The target is a DUF3219 family protein from Bacillales: MAKQVILNGNRIDVYNYKEETVAEKGEQAIHLSFDFKVSHQEYHDITTLLYDLYFDVSVPEDALEFRGMIDKYYTSLTNLYEEDAVGEFHLELKETDGEED

The starting design is a 94-residue minibinder: SLMMKALRKHLKKYLPLYDEYEDEEDLFLFEALLDQTMNDIMDALENGEVEFEDDEEEDDESYEEFNKFLDKNFKKLDKALKELKKEIEERKKQ

Folding the sequences together gives this model.
Amino acid sequence: MAKQVILNGNRIDVYNYKEETVAEKGEQAIHLSFDFKVSHQEYHDITTLLYDLYFDVSVPEDALEFRGMIDKYYTSLTNLYEEDAVGEFHLELKETDGEED
Amino acid sequence: SLMMKALRKHLKKYLPLYDEYEDEEDLFLFEALLDQTMNDIMDALENGEVEFEDDEEEDDESYEEFNKFLDKNFKKLDKALKELKKEIEERKKQ
């Protein structure tokens, strides 16, 4: 079933979505893991978004909102010259204390 | 978080260069090179090849080593982009 993750107000349709709470240094933190596909036309806008590294994260289907940062970033870029070519992104986000400014 | 801010600053410096590429294949190469740099940096952080401890909040030496790591990676990117632009200029002469 398709899932939506919103990063800084930008909607991404994701798959392989996993949500968990992880104990880190004695505190509970939200951790998200998911994959998504990016067309050639979307690539610049997506990287412009992701290179902020910090996000207001919303997962509406779970009524979840938190401030997160990139914890893992992995991409596979294949045939982005083709109209039907896609980039495959794997992203992991972890909740922050909001101390990124 | 100082380390992530430094990374963000480096990445943001390259995003405007998107507009300097007119040919779709050259644009793709630019985007792939920048993305590869991002992947390499994040992979090194995830695998502990570069150790930084944000929870200690004050280690100037760790921050300096991270900055040297960033400089190394982005200098590799700069070199690759220089070669790309050189190839583009050579094609225009033909």

The target's site combines a helical face (H40, Y43, H44, T47, Y51, D52), loop residue L53 and strand residues I70 to T75. Binder helices 1 and 2 lie against it. All structures and outcomes here are computed, so experiments might show otherwise. Each variant makes substitutions in the incumbent, the best binder so far.

## Variant 1

In helix 2, M38 rests against target Y51 and Y73, and E46 against target K72. Is M38->Y + E46->W likely to strengthen binding?

No, it probably weakens it greatly. No reliable binding arrangement emerges. Crowding by the larger rings is plausible, but cannot be checked.

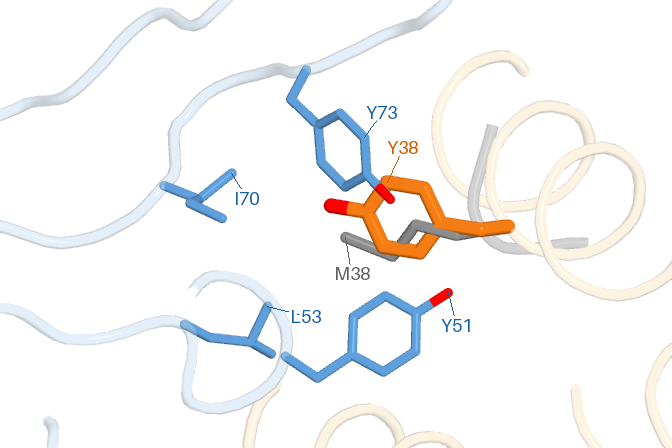
M38->Y near target Y51 and Y73, with the old side chain gray, the new one orange and target residues blue. Throughout, dashed lines are the polar contacts of just the one model drawn; the discussion ignores those that don't recur across predictions.

## Variant 2

Binder K5, F28, E46 and D55 touch target E100, L80/Y81, K72 and K25, respectively. Would you say K5->T + F28->I + E46->R + D55->E pushes affinity up or down?

Neither direction, the prediction suggests, so the incumbent stays. R46 forms salt bridges with target D71 and E92 but sits near positive K72, while T5 and E55 lose steady contact. Gains and losses may cancel.

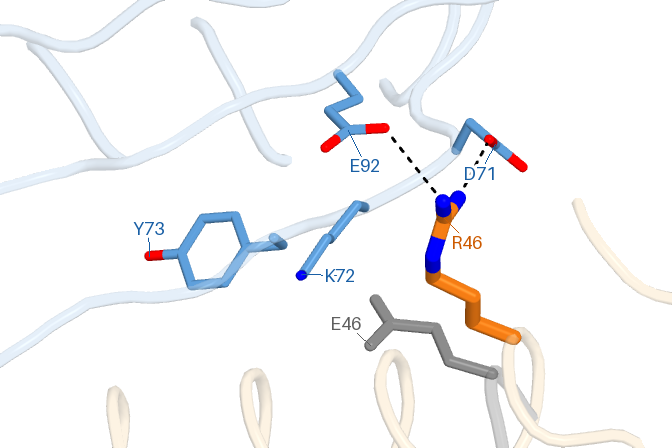
E46->R near target D71, K72 and E92.

## Variant 3

Binder L11 touches target Y51, and K5, F28 and E46 sit as before. Does K5->R + L11->V + F28->L + E46->D improve complementarity?

No, predicted binding worsens. V11 still meets target Y51, D46 pairs with target K72, and L28 moves to target H40. Smaller hydrophobic side chains may fill the interface less well.

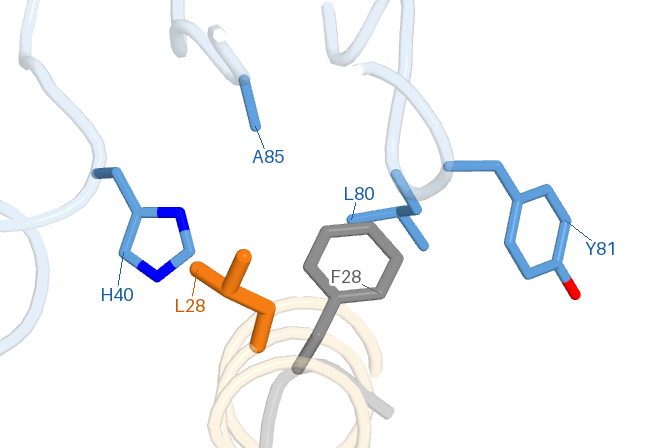
F28->L near target H40, L80 and Y81.

## Variant 4

In helix 1, L11 meets target Y51 and Y18 meets target H44. How will L11->I + Y18->N affect complex formation?

It is predicted to be disfavoured. Both contacts persist, and N18 hydrogen-bonds to target H44, but that bond may not repay the loss of a broad aromatic surface.

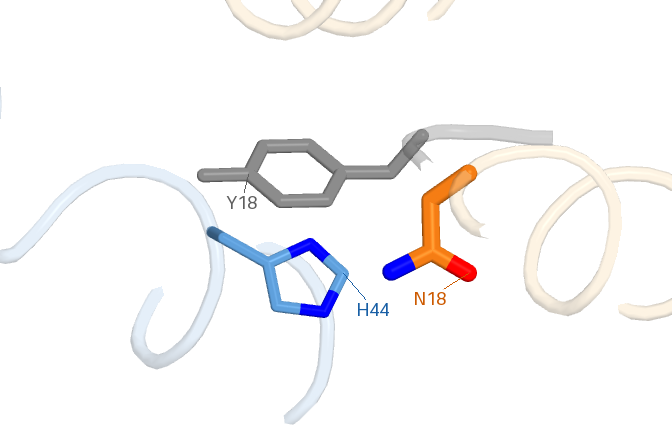
Y18->N beside target H44.

## Variant 5

Binder N39 touches target Y73 and hydrogen-bonds to T75. L11 and Y18 sit as before, and L29 has no steady partner. Is L11->M + Y18->F + L29->I + N39->E likely to strengthen binding?

No, it probably weakens it. M11 and F18 keep their partners, while E39 lies against target Y73 and Y74 without bonding to T75, a possible cost.

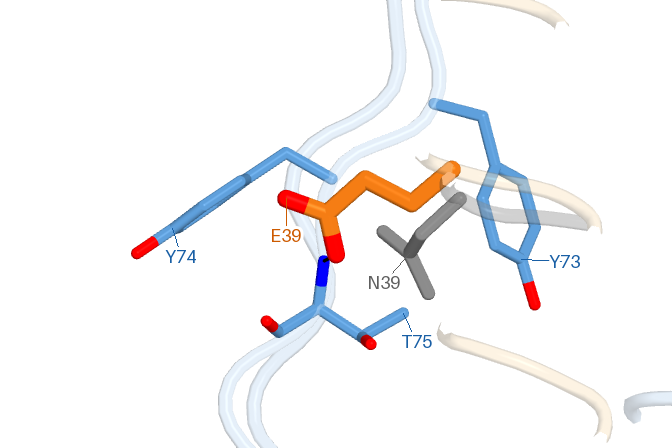
N39->E near target Y73, Y74 and T75.

## Variant 6

Binder L11 touches target Y51, M42 touches target Y73, and P16 has no steady partner. D35 hydrogen-bonds to target Y43, Y73 and T75. Which way does L11->F + P16->K + D35->N + M42->F push affinity?

Up, by prediction, and this becomes the incumbent. N35 hydrogen-bonds to target Y43, T47, Y51 and Y73. F42 reaches target I70 and D71 as well as Y73, and F11 stays on target Y51. A neutral amide may be easier to bury among tyrosines than a carboxylate, though no substitution earns the credit alone.

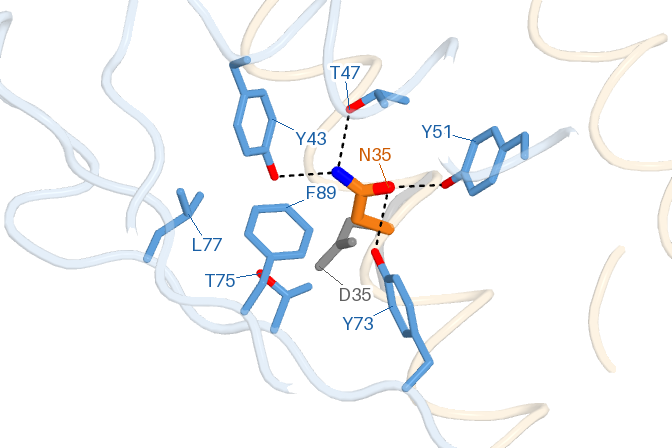
D35->N among target Y43, T47, Y51 and Y73.

## Variant 7

Binder Y18 lies on target H44, and F42 on target I70, D71 and Y73. Does Y18->W + F42->Y improve complementarity?

Yes, modelled binding improves, and both substitutions carry forward. Y42 adds a hydrogen bond to the target's I70 backbone and contact with K72, while W18 stays on target H44. The new hydroxyl, the broader ring or both may help.

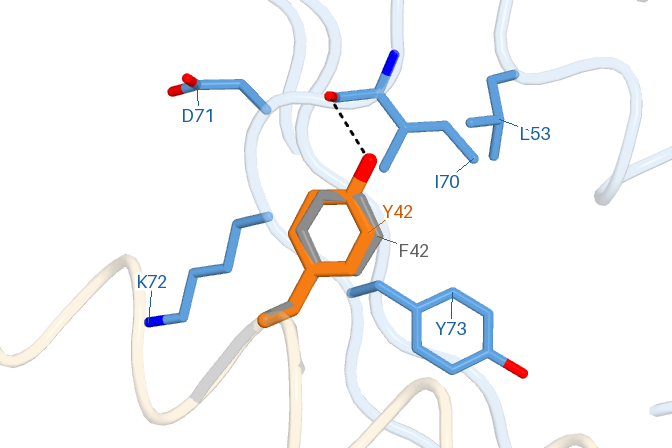
F42->Y near target I70, D71, K72 and Y73.

## Variant 8

Binder L7, F11 and L27 touch target L53, Y51 and H44, respectively, and M38 spans target Y51, L53 and Y73. What will L7->A + F11->W + L27->Q + M38->L do to complex formation?

It is predicted to be strongly disfavoured. W11 keeps its partner, but A7 only grazes its own, Q27 disengages and L38 retains just target Y73. Thinner hydrophobic packing probably contributes.

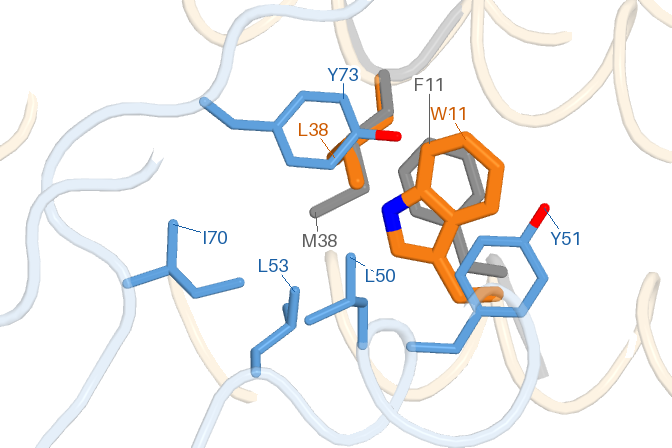
M38->L + F11->W near target Y51, L53 and Y73.

## Variant 9

Binder E24 and E25 graze target H40, F28 touches target H40, Y43 and L77, and N35 holds its hydrogen-bond network. Is E24->I + E25->Y + F28->L + N35->H likely to strengthen binding?

No, it probably weakens it greatly. H35 lacks the bond to target Y43, L28 misses target L77, and Y42 loses its bond to target I70. Histidine may be too bulky for asparagine's place.

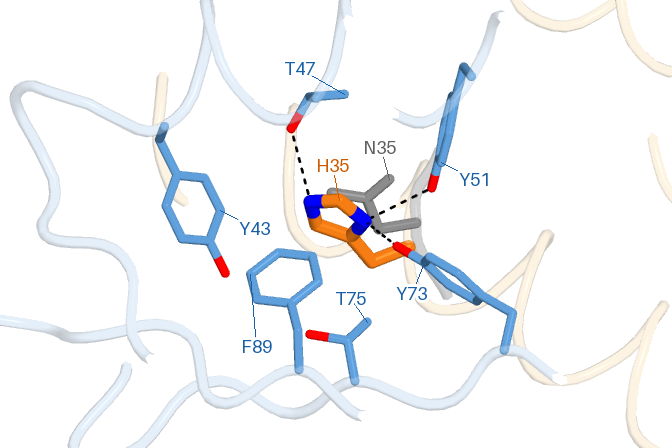
N35->H among target Y43, T47, Y51 and Y73.

## Variant 10

Binder L7 and R8 touch target L53, with R8 also on target D52. F28 sits as before, and E46 forms a salt bridge with target K72. Do you expect L7->A + R8->Q + F28->L + E46->F to push affinity up or down?

Far down, by prediction. No dependable complex emerges to explain why, although trimming several packing side chains together could loosen the fit.

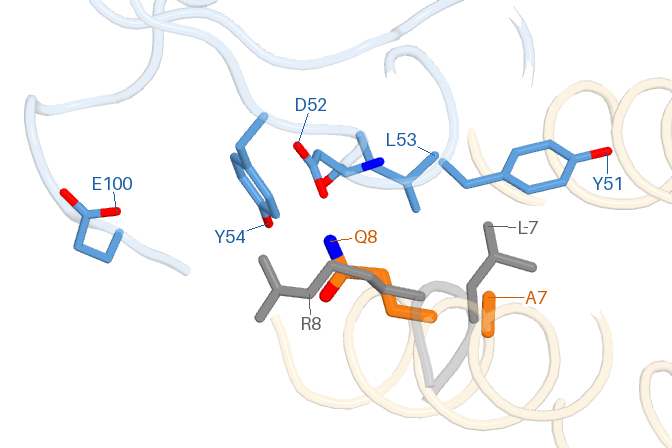
R8->Q + L7->A, overlaid on the incumbent's pose, near target D52 and L53.

## Variant 11

Binder S1 grazes target Y54, L7 meets target L53, and L27 and F28 cover target H44, H40, Y43 and L77. Does S1->E + L7->R + L27->T + F28->Q improve complementarity?

No, computed binding worsens sharply. Q28 hydrogen-bonds to target H40, but the binder shifts, and its M4 and R8 leave target L53. Polar replacements probably suit these hydrophobic positions poorly.

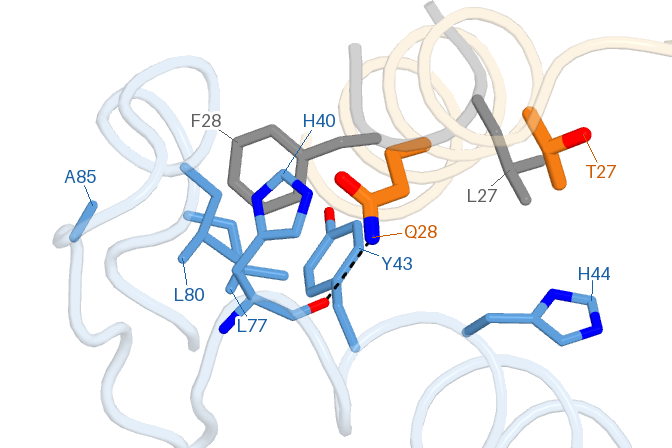
F28->Q + L27->T near target H40, Y43 and H44.

## Variant 12

Binder E31 touches target Y43 and T47 and hydrogen-bonds to H44. E24 and E25 graze target H40, and M38 spans target Y51, L53 and Y73. How will E24->D + E25->Y + E31->Q + M38->L affect complex formation?

It is predicted to be strongly disfavoured. Q31 bonds to target H44 and T47, and L38 keeps its partners, so local contacts explain little. Losses elsewhere, including binder L34's backbone bond to target Y51, may matter.

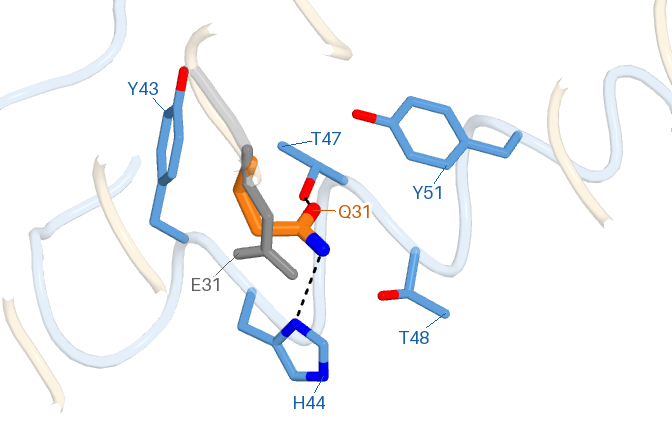
E31->Q near target Y43, H44 and T47.

## Variant 13

Binder E31 hydrogen-bonds to target H44, and E46 pairs with target K72. Is E31->R + E46->Q likely to strengthen binding?

No, it probably weakens it greatly. Both positions remain in contact, but the hydrogen bond and salt bridge vanish. Acidic side chains may better complement that histidine and lysine, though variant 2 tolerates arginine at 46.

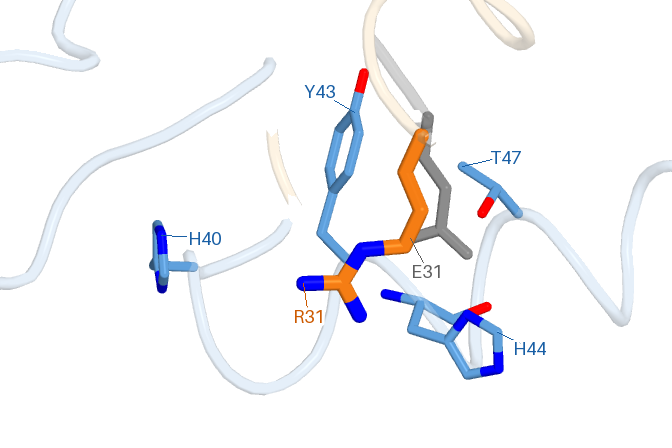
E31->R near target Y43, H44 and T47.

## Variant 14

Binder K5 now lacks a steady partner, E24 grazes target H40 and Q41, E31 bonds to target H44, and A32 skims target Y43 and L77. Which way does K5->V + E24->F + E31->L + A32->I push affinity?

Down, by prediction. I32 settles against target L77 and L31 preserves the packing, but leucine's side chain cannot hydrogen-bond. Binder N35 also loses its bond to target Y43, so polar losses may outweigh the added contact.

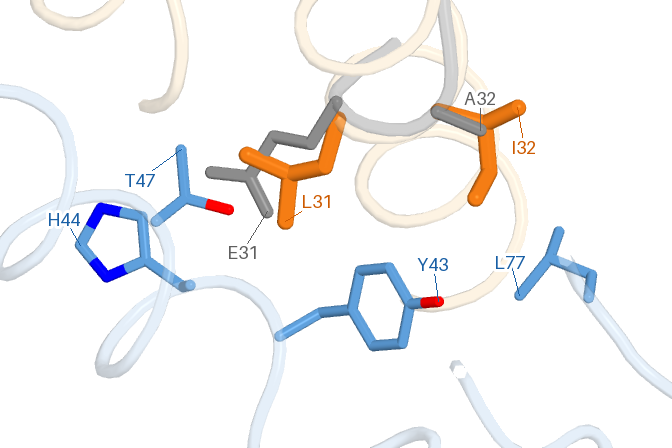
E31->L + A32->I near target Y43, H44 and L77.

## Variant 15

Binder S1 brushes target Y54, and L27 rests on target H44. Does S1->F + L27->Y improve complementarity?

No, modelled binding worsens sharply. F1 meets target E99, while Y27 finds no steady partner. Tyrosine may not fit where leucine does, though the contacts hardly explain so large a drop.

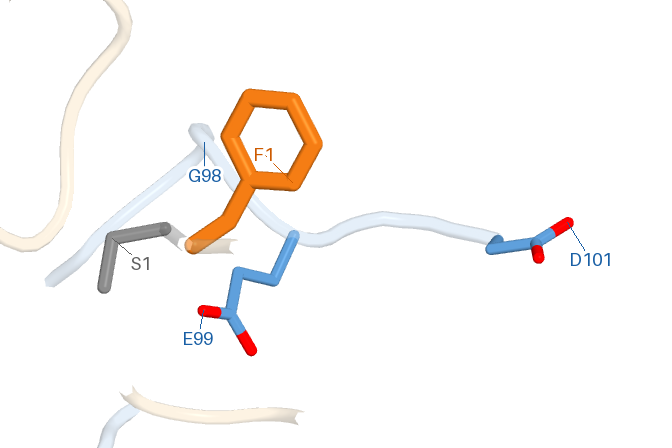
S1->F near target G98, E99 and D101.

## Variant 16

Binder R8 lies on target D52 and L53, while L34 touches target Y51 and bonds to it through the backbone. What will R8->M + L34->M do to complex formation?

It is predicted to be strongly disfavoured. Both methionines touch target Y51, but the backbone bond disappears and M8 leaves target D52. Losing that bond, or the positive charge near the aspartate, could be responsible.

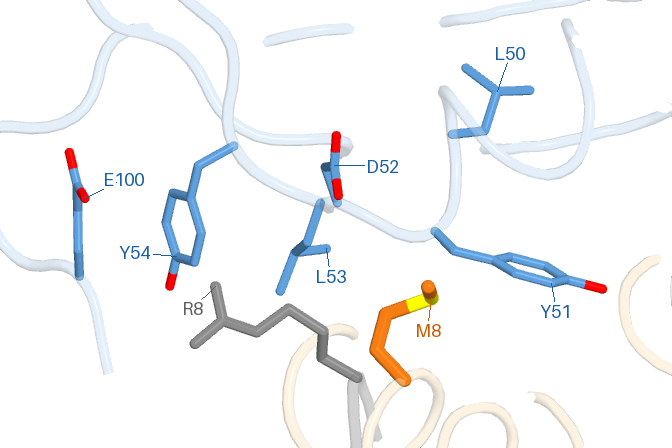
R8->M near target Y51, D52 and L53.

## Variant 17

Binder W18 covers target H44, and A32 skims target Y43 and L77. Is W18->Y + A32->F likely to strengthen binding?

No, it probably weakens it. F32 reaches target L77 and Y18 keeps target H44, but binder L27 leaves that histidine. The smaller ring at 18 or, as in variant 14, extra bulk at 32 may be unhelpful.

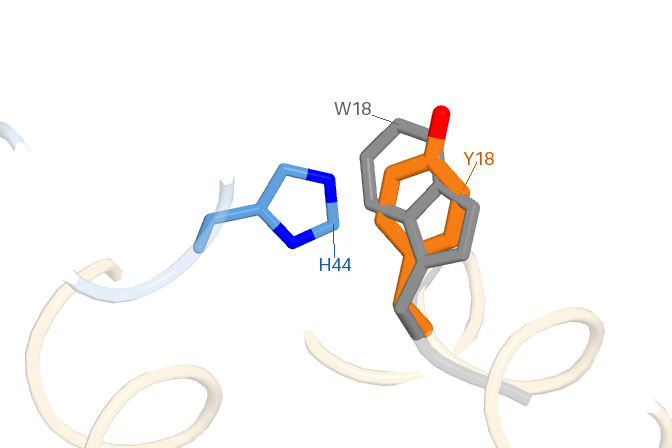
W18->Y beside target H44.

## The resulting design

The best design is variant 7, which differs from the start by L11->F + P16->K + Y18->W + D35->N + M42->Y: SLMMKALRKHFKKYLKLWDEYEDEEDLFLFEALLNQTMNDIYDALENGEVEFEDDEEEDDESYEEFNKFLDKNFKKLDKALKELKKEIEERKKQ

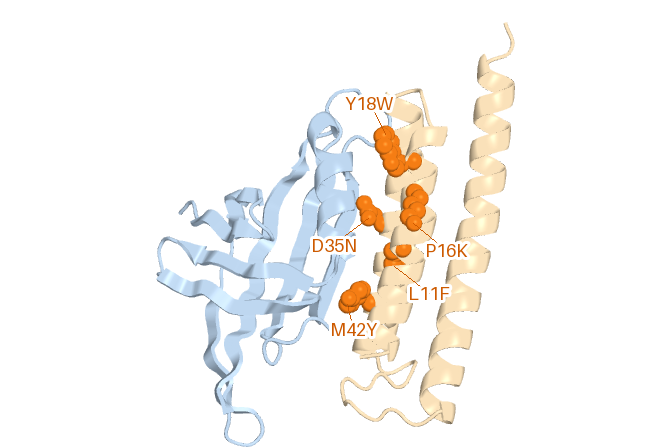
The final complex, with the target pale blue, the binder pale orange and side chains that differ from the start as orange spheres.

Because substitutions come in groups, each positional preference is an inference. The predictions favour a compact, neutral amide at binder position 35, bonding to target Y43, T47, Y51 and Y73. Around it they favour aromatic rings: F11 on target Y51, W18 on target H44, and Y42 along the target strand, bonded to the I70 backbone.

They also favour keeping the binder's hydrophobic L7, L27, F28, L34 and M38, its positive R8 and K12 beside target D52, and its E31 at target H44. E46 pairs with target K72 but appears replaceable by arginine. The changes to avoid are shrinking the hydrophobic contacts or making them polar, replacing E31, and adding bulk at binder positions 27, 32, 35 or 38.